An arginine juts from a helix of the target, a bacterial HPF/RaiA family ribosome-associated protein, at the edge of a nonpolar patch where that helix meets a strand and a loop. Our binder is a 121-residue nanobody.

Target: MKVQINTDNHVQHDESLTRHVESAVASALDRFGDQVTRVEVHVRDKNGGKTGGNDKHCMMEARLEGLPPMTASEDADSVASAVSGAARKLQRVLDHALGRLTH

Starting nanobody: QLQLVESGGGLVQAGGSMRLSCAASGTSSFPIMGWHRQAPGKQRELVARILGTLTKYDDSVKGRFTISRDNTKNTVYLQMNSLKVEDTAVYYCAAESFTAVDDDVDIKEYWGQGTQVTVSS

Predicted complex (target, then binder):
Amino acid sequence: MKVQINTDNHVQHDESLTRHVESAVASALDRFGDQVTRVEVHVRDKNGGKTGGNDKHCMMEARLEGLPPMTASEDADSVASAVSGAARKLQRVLDHALGRLTH
Amino acid sequence: QLQLVESGGGLVQAGGSMRLSCAASGTSSFPIMGWHRQAPGKQRELVARILGTLTKYDDSVKGRFTISRDNTKNTVYLQMNSLKVEDTAVYYCAAESFTAVDDDVDIKEYWGQGTQVTVSS
């Protein structure tokens, strides 16, 4: 599984962000095994770095063999919370989609 | 407002073939589309489902029926070959969208009005 991380100019893309994203994605998507080939992660600051609540946005797009791209997103007060929330939502979307093909 | 419009049903002799079509009106895209059927006195049951390039078939139709989808037109097809009297039913088109919300998945299902398929012996 490849994880690609994109940030806007107001979110610092450092090793701490990278480790958190990779950990959150791995934890949320581990149950799908090798079916997930790529996850594209977009993190941005909706307020352009200005103060304000709930201003961090994370969108994730997962690619699985044979499926259309599956997406989820989360807004939160912190980058860490937005990332964790988006990953959990992405897990639920994938659980639903794959469940429809087995039952 | 979204509508699913089936076409292609009718009367056919056993051993024959028939193709059903279903178009979703509007601008929405649906990751999941499929076909169900309901024979007289029975519950509605899944016939086939398609998500991306992946398909699921009921065992009773596997090898005889093929589901396909036009990626550009929100249209799903059911090619029915080697038809049997037991395939006689009202066939319903279904479409589904879903999104994650809080702790759950919000699922919206849409159904057509159905088209009658009658297989005579």
């Amino acid at each position: 599984m490849k994880v690609q991380i994109n940030t806007d100019n107001h979110v610092q893309h450092d090793e701490s962000l990278t480790r958190h994203v990779e950990s959150a994605v791995a934890s949320a998507l581990d149950r799908f095994g090798d079916q997930v080939t790529r996850v594209e992660v977009h993190v941005r600051d909706k307020n352009g770095g200005k103060t304000g609540g709930n201003d961090k946005h994370c969108m994730m797009e997962a690619r699985l063999e044979g499926l259309p791209p599956m997406t989820a997103s989360e807004d939160a007060d912190s980058v860490a919370s937005a990332v964790s929330g988006a990953a959990r939502k992405l897990q639920r979307v994938l659980d639903h989609a794959l469940g429809r093909l087995t039952h | 407002q979204l509508q699913l419009v089936e076409s292609g049903g009718g009367l056919v002799q056993a051993g024959g073939s028939m193709r059903l079509s279903c178009a979703a009106s509007g601008t929405s895209s649906f990751p999941i589309m499929g076909w169900h059927r309901q024979a007289p006195g029975k519950q509605r049951e899944l016939v086939a489902r398609i998500l991306g390039t992946l398909t699921k078939y009921d065992d009773s139709v596997k090898g005889r029926f093929t589901i396909s989808r036009d990626n550009t037109k929100n249209t799903v097809y059911l090619q029915m070959n080697s038809l049997k009297v037991e395939d006689t039913a009202v066939y319903y088109c279904a479409a589904e969208s879903f999104t994650a919300v809080d702790d759950d998945v919000d699922i919206k299902e849409y159904w057509g009005q159905g088209t009658q398929v009658t297989v005579s012996s």

Every structure and binding outcome here is computed rather than measured. Numbering runs sequentially along each chain, without an antibody scheme, and residues belong to the binder unless marked as the target's. Each design is compared with the parent sequence, the best so far.

Q: If Ala100 to Val and Asp103 to Glu were adopted in CDR3, would they be worth keeping?

A: No, predicted binding declines, and the parent sequence stays. Val100 rests against target Lys89 as alanine does. Glu103 gains a backbone hydrogen bond to target Arg92, but Asp102 loses its own, so the bond merely moves.

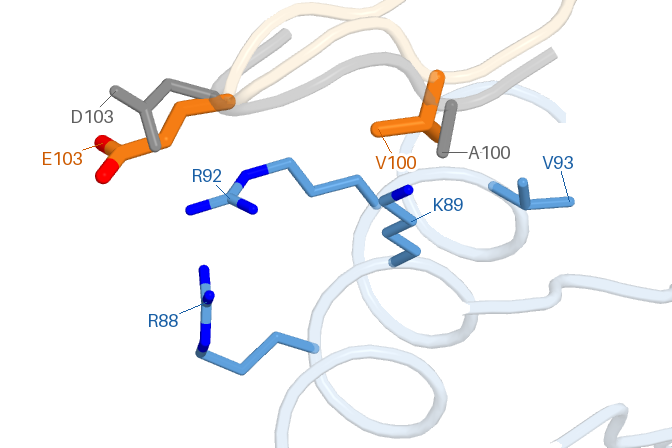
Ala100 to Val and Asp103 to Glu, old side chains gray and new ones orange, with target Lys89 and Arg92 in blue. Here and below, any dashes link polar atoms that lie close in one sampled model; a bond that most other predictions lack is treated as absent in the text.

Q: Do Ser29 to Ile in CDR1 and Phe98 to Leu in CDR3 reduce the binder's hold?

A: Yes, the predicted hold is greatly reduced. Ile29 reaches target Pro68, but Leu98 lacks the ring's contact with target Met70, and CDR2 loses a backbone hydrogen bond to target Gly66. This design cannot tell us which replacement is responsible.

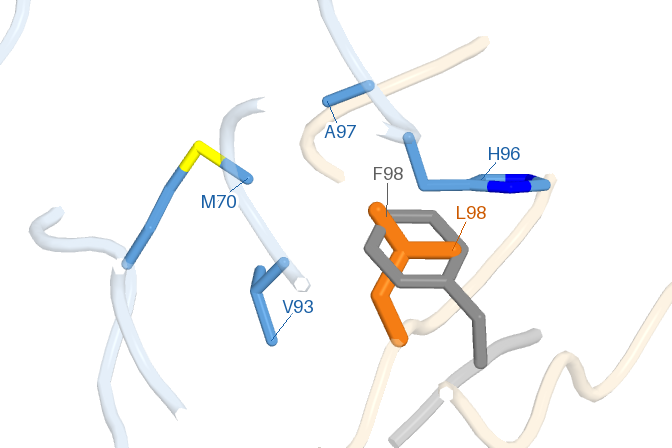
Phe98 to Leu beside target Met70, Val93, His96 and Ala97.

Q: How do Ile32 to Trp in CDR1 and Arg49 to Leu in CDR2 look for binding?

A: Very poor; predicted binding deteriorates sharply, and no reliable bound arrangement emerges. Both original residues lie against target Arg100, and Arg49 hydrogen-bonds to its backbone. Adding bulk while removing that donor may disrupt the fit.

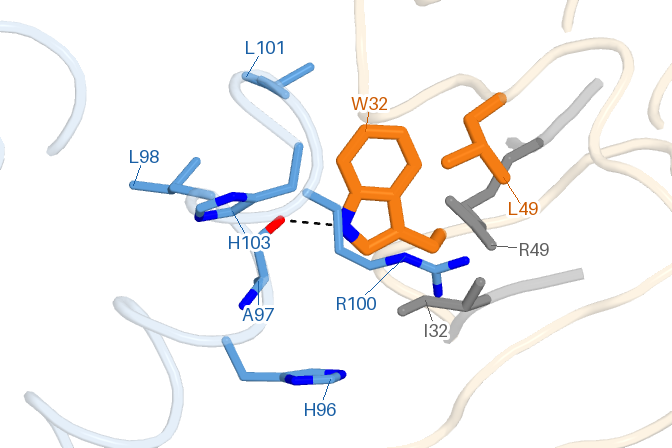
Ile32 to Trp and Arg49 to Leu near target Ala97, Arg100 and Leu101.

Q: How would Phe30 to Asn in CDR1 and Thr53 to Glu in CDR2 change the interaction?

A: They are predicted to strengthen it, and both enter the parent sequence. Asn30 touches target Pro68, whereas phenylalanine has no lasting contact. Glu53 keeps the backbone-to-backbone bond with target Gly66 but loses threonine's second bond there. Some other contacts also disappear, so the source of the gain is unclear.

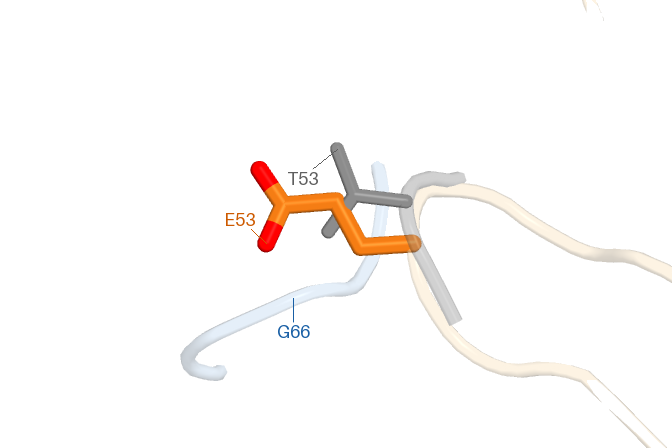
Thr53 to Glu beside target Gly66.

Q: Would Thr55 to Leu in CDR2, with Ala100 to Gln, Val101 to Gln and Ile107 to His in CDR3, be worth keeping?

A: No, predicted binding declines steeply. In the parent sequence, Ala100 meets target Lys89 and Ile107 meets target His96, while the other two only graze the surface. The new design cannot be placed with confidence, leaving the cause unresolved.

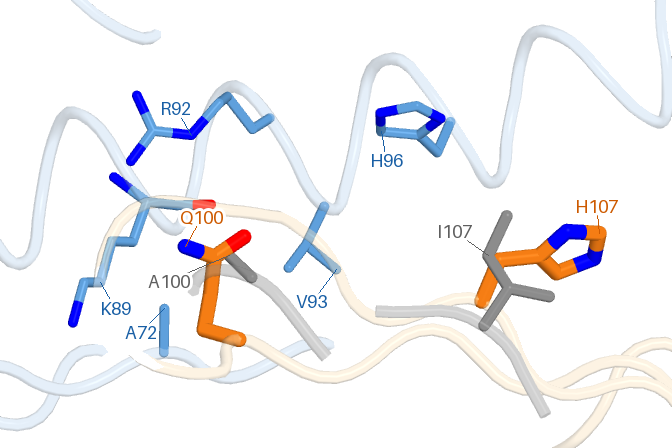
Ala100 to Gln and Ile107 to His near target Lys89, Arg92 and His96.

Q: May I ask whether Glu53 to Ser loosens the hold on the target?

A: No, the predicted hold is essentially unaffected, and Glu53 stays. Serine keeps the backbone pairing with target Gly66 and adds another hydrogen bond to it. That pairing needs no particular side chain, which may explain the tolerance.

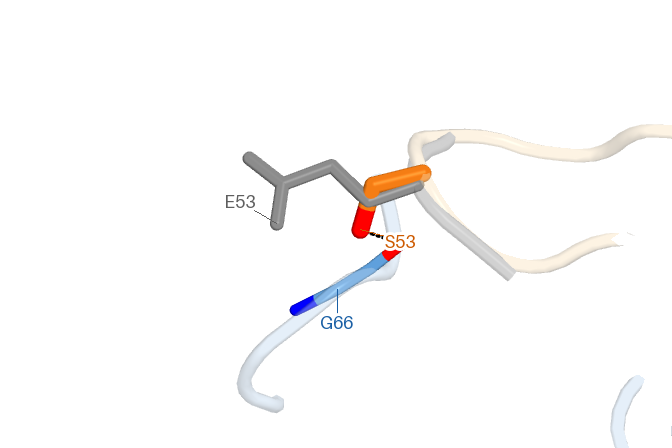
Glu53 to Ser beside target Gly66.

Q: How does Pro31 to Ile in CDR1 look for binding?

A: Promising: predicted binding improves, and Ile31 is carried forward. Neither residue makes steady contact with the target. Next door, however, Asn30 leaves target Pro68 to lie against target Met70 and hydrogen-bond to the backbone of target Thr71. Removing proline's backbone constraint plausibly lets the loop settle against the strand.

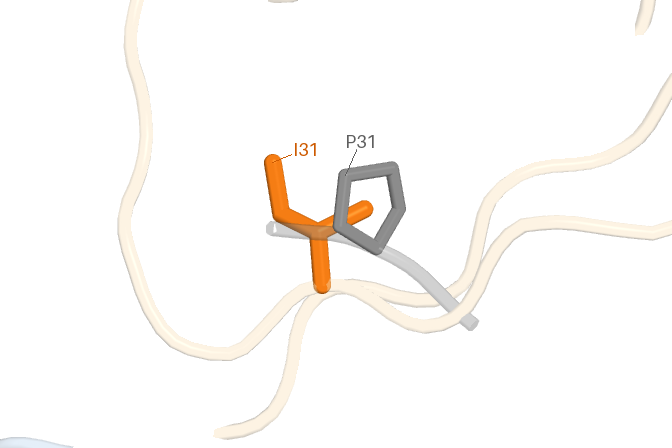
Pro31 to Ile, with no target residue close enough to draw.

Q: How would Ile107 to Val in CDR3 change the interaction?

A: It likely wouldn't change it, according to the prediction, so Ile107 stays. Valine, one carbon smaller, only brushes target His96, suggesting that isoleucine's fuller contact contributes little.

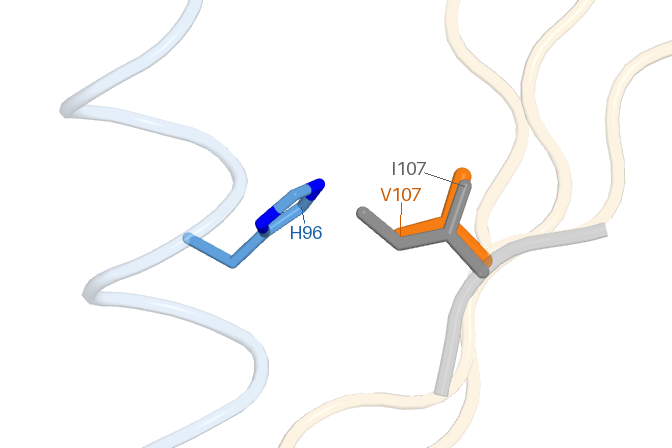
Ile107 to Val beside target His96.

Q: If Leu51 to Asp in CDR2 and Asp102 to Glu in CDR3 were adopted, would they be worth keeping?

A: No, predicted binding declines greatly. Glu102 preserves the backbone bond to target Arg92, but Asp51 loses leucine's contacts with target Met70 and Ala97. Pushing a charge into a nonpolar patch is the likely cost, though the replacements are not tested separately.

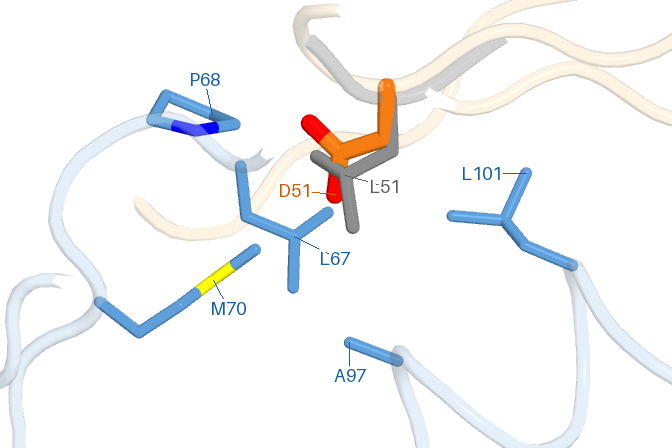
Leu51 to Asp among target Leu67, Pro68, Met70, Ala97 and Leu101.

Q: Does Phe98 to Leu alone reduce the binder's hold?

A: No, the predicted hold is about the same, and Phe98 stays. Leucine keeps target His96 and Ala97 but gives up target Met70 and Val93. Asn30 now reaches that valine, perhaps compensating. The earlier loss alongside Ser29 to Ile may therefore reflect that partner or the different CDR1.

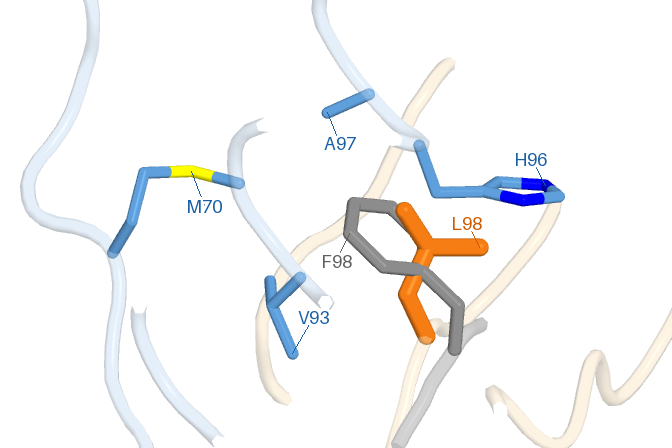
Phe98 to Leu beside target Met70, Val93, His96 and Ala97.

Q: How do Ser28 to Phe and Asn30 to Ser in CDR1 look, together with Ser97 to Arg and Phe98 to Leu in CDR3?

A: Very poor; predicted binding deteriorates markedly. Positions 28 and 97 have no steady target contact before or after. Ser30 loses target Met70 and the bond to target Thr71, while Leu98 retains only target His96. Leu51 also leaves the methionine, suggesting a general retreat from the strand.

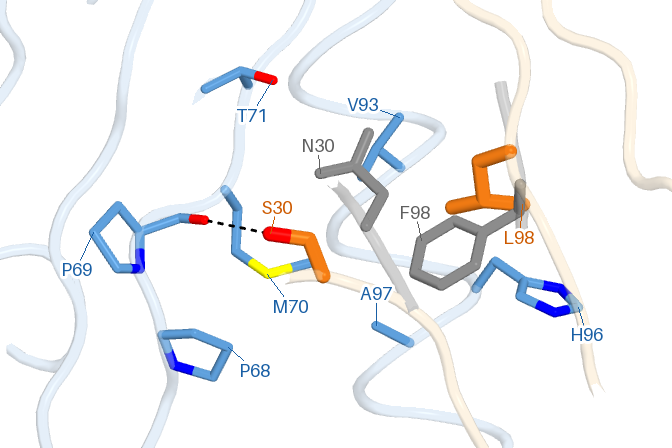
Phe98 to Leu and Asn30 to Ser near target Met70, Thr71 and His96.

Q: How would Ser97 to Arg, Phe98 to Leu, Asp104 to Gly and Ile107 to Val, all in CDR3, change the interaction?

A: They are predicted to strengthen it, and all four join the parent sequence. Their own contacts hardly explain why: Arg97 has no steady partner, Gly104 skims target Arg92 as aspartate does, and Leu98 and Val107 touch less than their predecessors. Val101 does gain a backbone hydrogen bond to target Arg92. Glycine's flexibility might permit this, but its effect is not isolated.

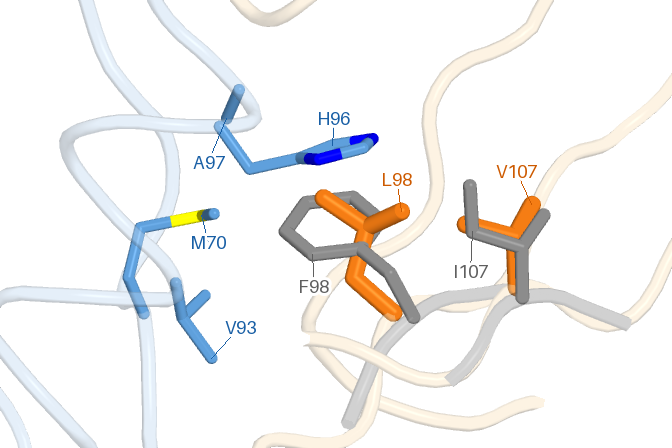
Phe98 to Leu and Ile107 to Val near target Met70, Val93, His96 and Ala97.

Q: Would Leu51 to Phe in CDR2 be worth keeping?

A: No, predicted binding declines. The ring keeps all of leucine's partners and adds target Ala97, so the contacts alone do not explain the loss. Perhaps a rigid ring fits this patch less comfortably than a branched chain.

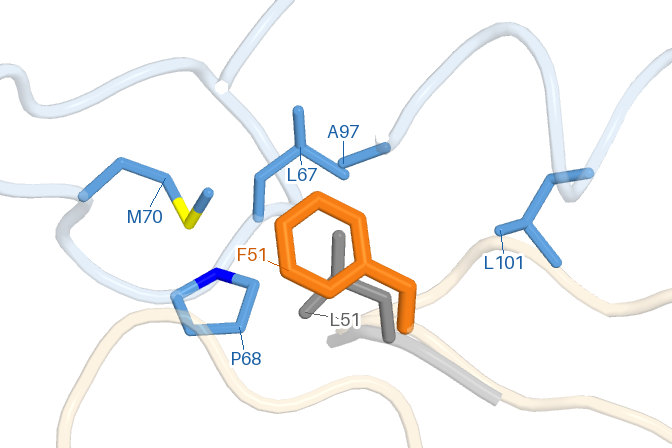
Leu51 to Phe among target Leu67, Pro68, Met70, Ala97 and Leu101.

Q: Does Asn30 to Leu reduce how well the binder holds on?

A: Yes, the predicted hold is greatly reduced. Leucine loses target Met70 and Val93, along with the bond to the backbone of target Thr71. It resembles asparagine in size but has no side-chain hydrogen bonding, so the amide appears to be what matters.

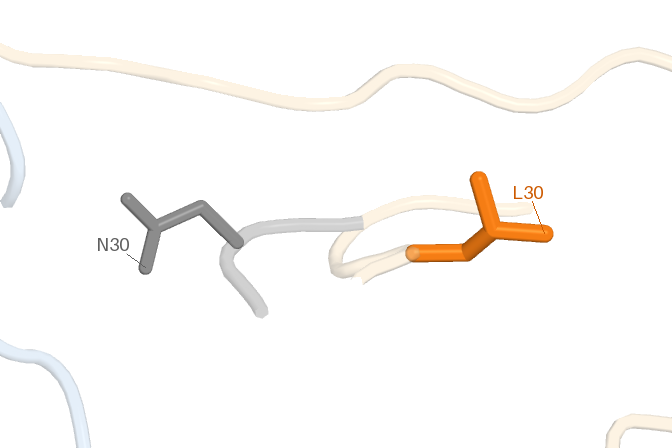
Asn30 to Leu, with the old binder laid onto the new pose and no target residue close enough to draw.

Q: How do Glu53 to Arg in CDR2 and Gly104 to Asp in CDR3 look for binding?

A: Poor; predicted binding deteriorates. Arg53 meets target Gly66 as before, and position 104 still only skims the surface. However, Val101 loses its bond to target Arg92, and Asp102 its salt bridge to target Lys89. This points toward a shifted CDR3, without excluding an effect of the charge reversal at 53.

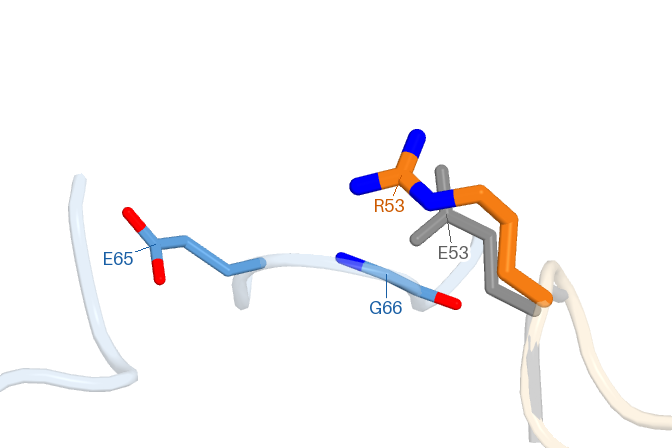
Glu53 to Arg beside target Glu65 and Gly66.

Q: How would Asn30 to Ser, with Val101 to Ala, Val107 to Ile and Glu109 to Asn in CDR3, change the interaction?

A: They are predicted to weaken it greatly. Ser30 loses the bond to target Thr71, and Ala101 the bond to target Arg92. These losses seem to outweigh Ile107's renewed contact with target His96. Position 109 has no steady contact either way.

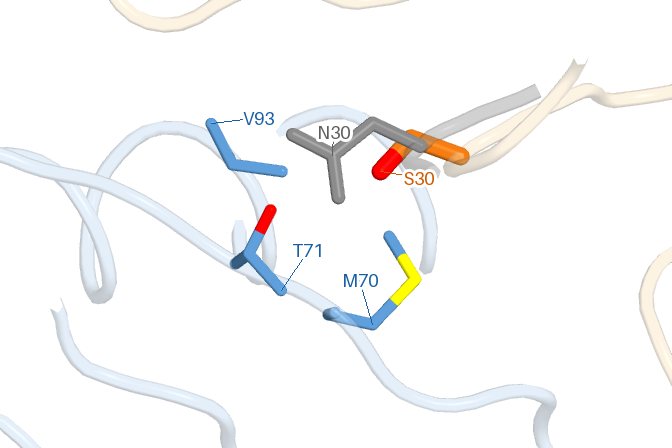
Asn30 to Ser near target Met70, Thr71 and Val93.

Q: If Asn30 to Ser and Gly104 to Asp were adopted, would they be worth keeping?

A: No, predicted binding falls steeply. Serine, perhaps too short to reach the backbone of target Thr71, merely grazes target Pro68 and Pro69. Asp104 makes little contact itself, but its return again coincides with Val101 losing its bond to target Arg92.

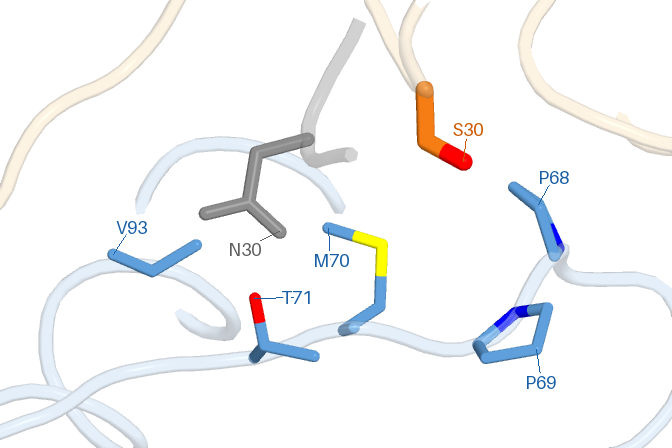
Asn30 to Ser near target Pro68, Pro69, Met70 and Thr71.

Q: Do Asn30 to Ser, Gly52 to Lys, Leu98 to Val and Thr99 to His, spanning all three CDRs, reduce the hold?

A: Yes, the predicted hold is far weaker, with no dependable placement on the target. Asn30's amide is gone, and Leu98, which meets target His96 and Ala97, is shortened. Larger residues at 52 and 99 could crowd the target's loop and Val93 respectively, but we cannot separate these effects.

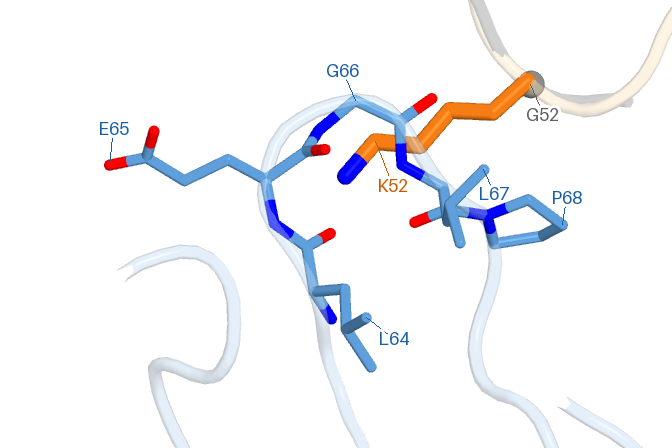
Gly52 to Lys, laid onto the earlier design's pose, near target Gly66, Leu67 and Pro68.

The best design overall carries Phe30 to Asn, Pro31 to Ile, Thr53 to Glu, Ser97 to Arg, Phe98 to Leu, Asp104 to Gly and Ile107 to Val. It is predicted to bind far better than the start, with a confidently modelled interface.

Final nanobody: QLQLVESGGGLVQAGGSMRLSCAASGTSSNIIMGWHRQAPGKQRELVARILGELTKYDDSVKGRFTISRDNTKNTVYLQMNSLKVEDTAVYYCAAERLTAVDDGVDVKEYWGQGTQVTVSS

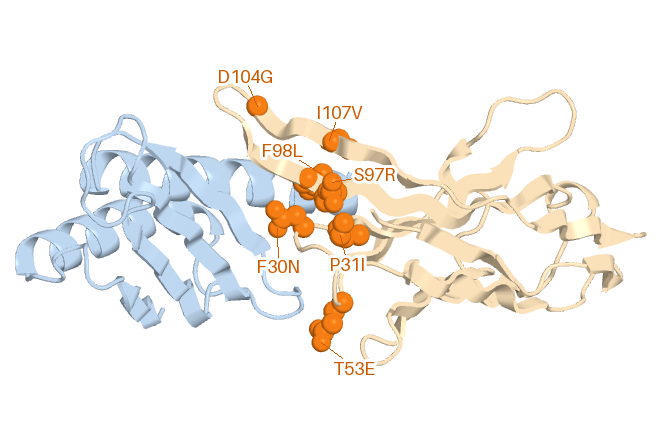
The final complex, target pale blue and binder pale orange, with side chains that differ from the start as orange spheres.

What, then, does this target want? In CDR1, the predictions favor asparagine at 30, lying against target Met70 and Val93 and bonding to the backbone of target Thr71, with isoleucine rather than proline at 31. In CDR2, they favor leucine at 51 for the nonpolar patch, and a backbone pairing with target Gly66 from position 53, where glutamate and serine do about equally well. Ile32 and Arg49 flank target Arg100, while Glu96 forms a salt bridge with it.

Along the helix, the predictions accept leucine or phenylalanine at 98 and valine or isoleucine at 107. They favor a CDR3, possibly helped by Gly104, in which Val101 and Asp102 make backbone bonds to target Arg92 and Asp102 pairs with target Lys89. They argue against leucine or phenylalanine's bulk where it displaces a better fit, namely Asn30 to Leu and Leu51 to Phe. On evidence from combined replacements only, they also discourage serine at 30, aspartate at 51, and tryptophan at 32 together with leucine at 49.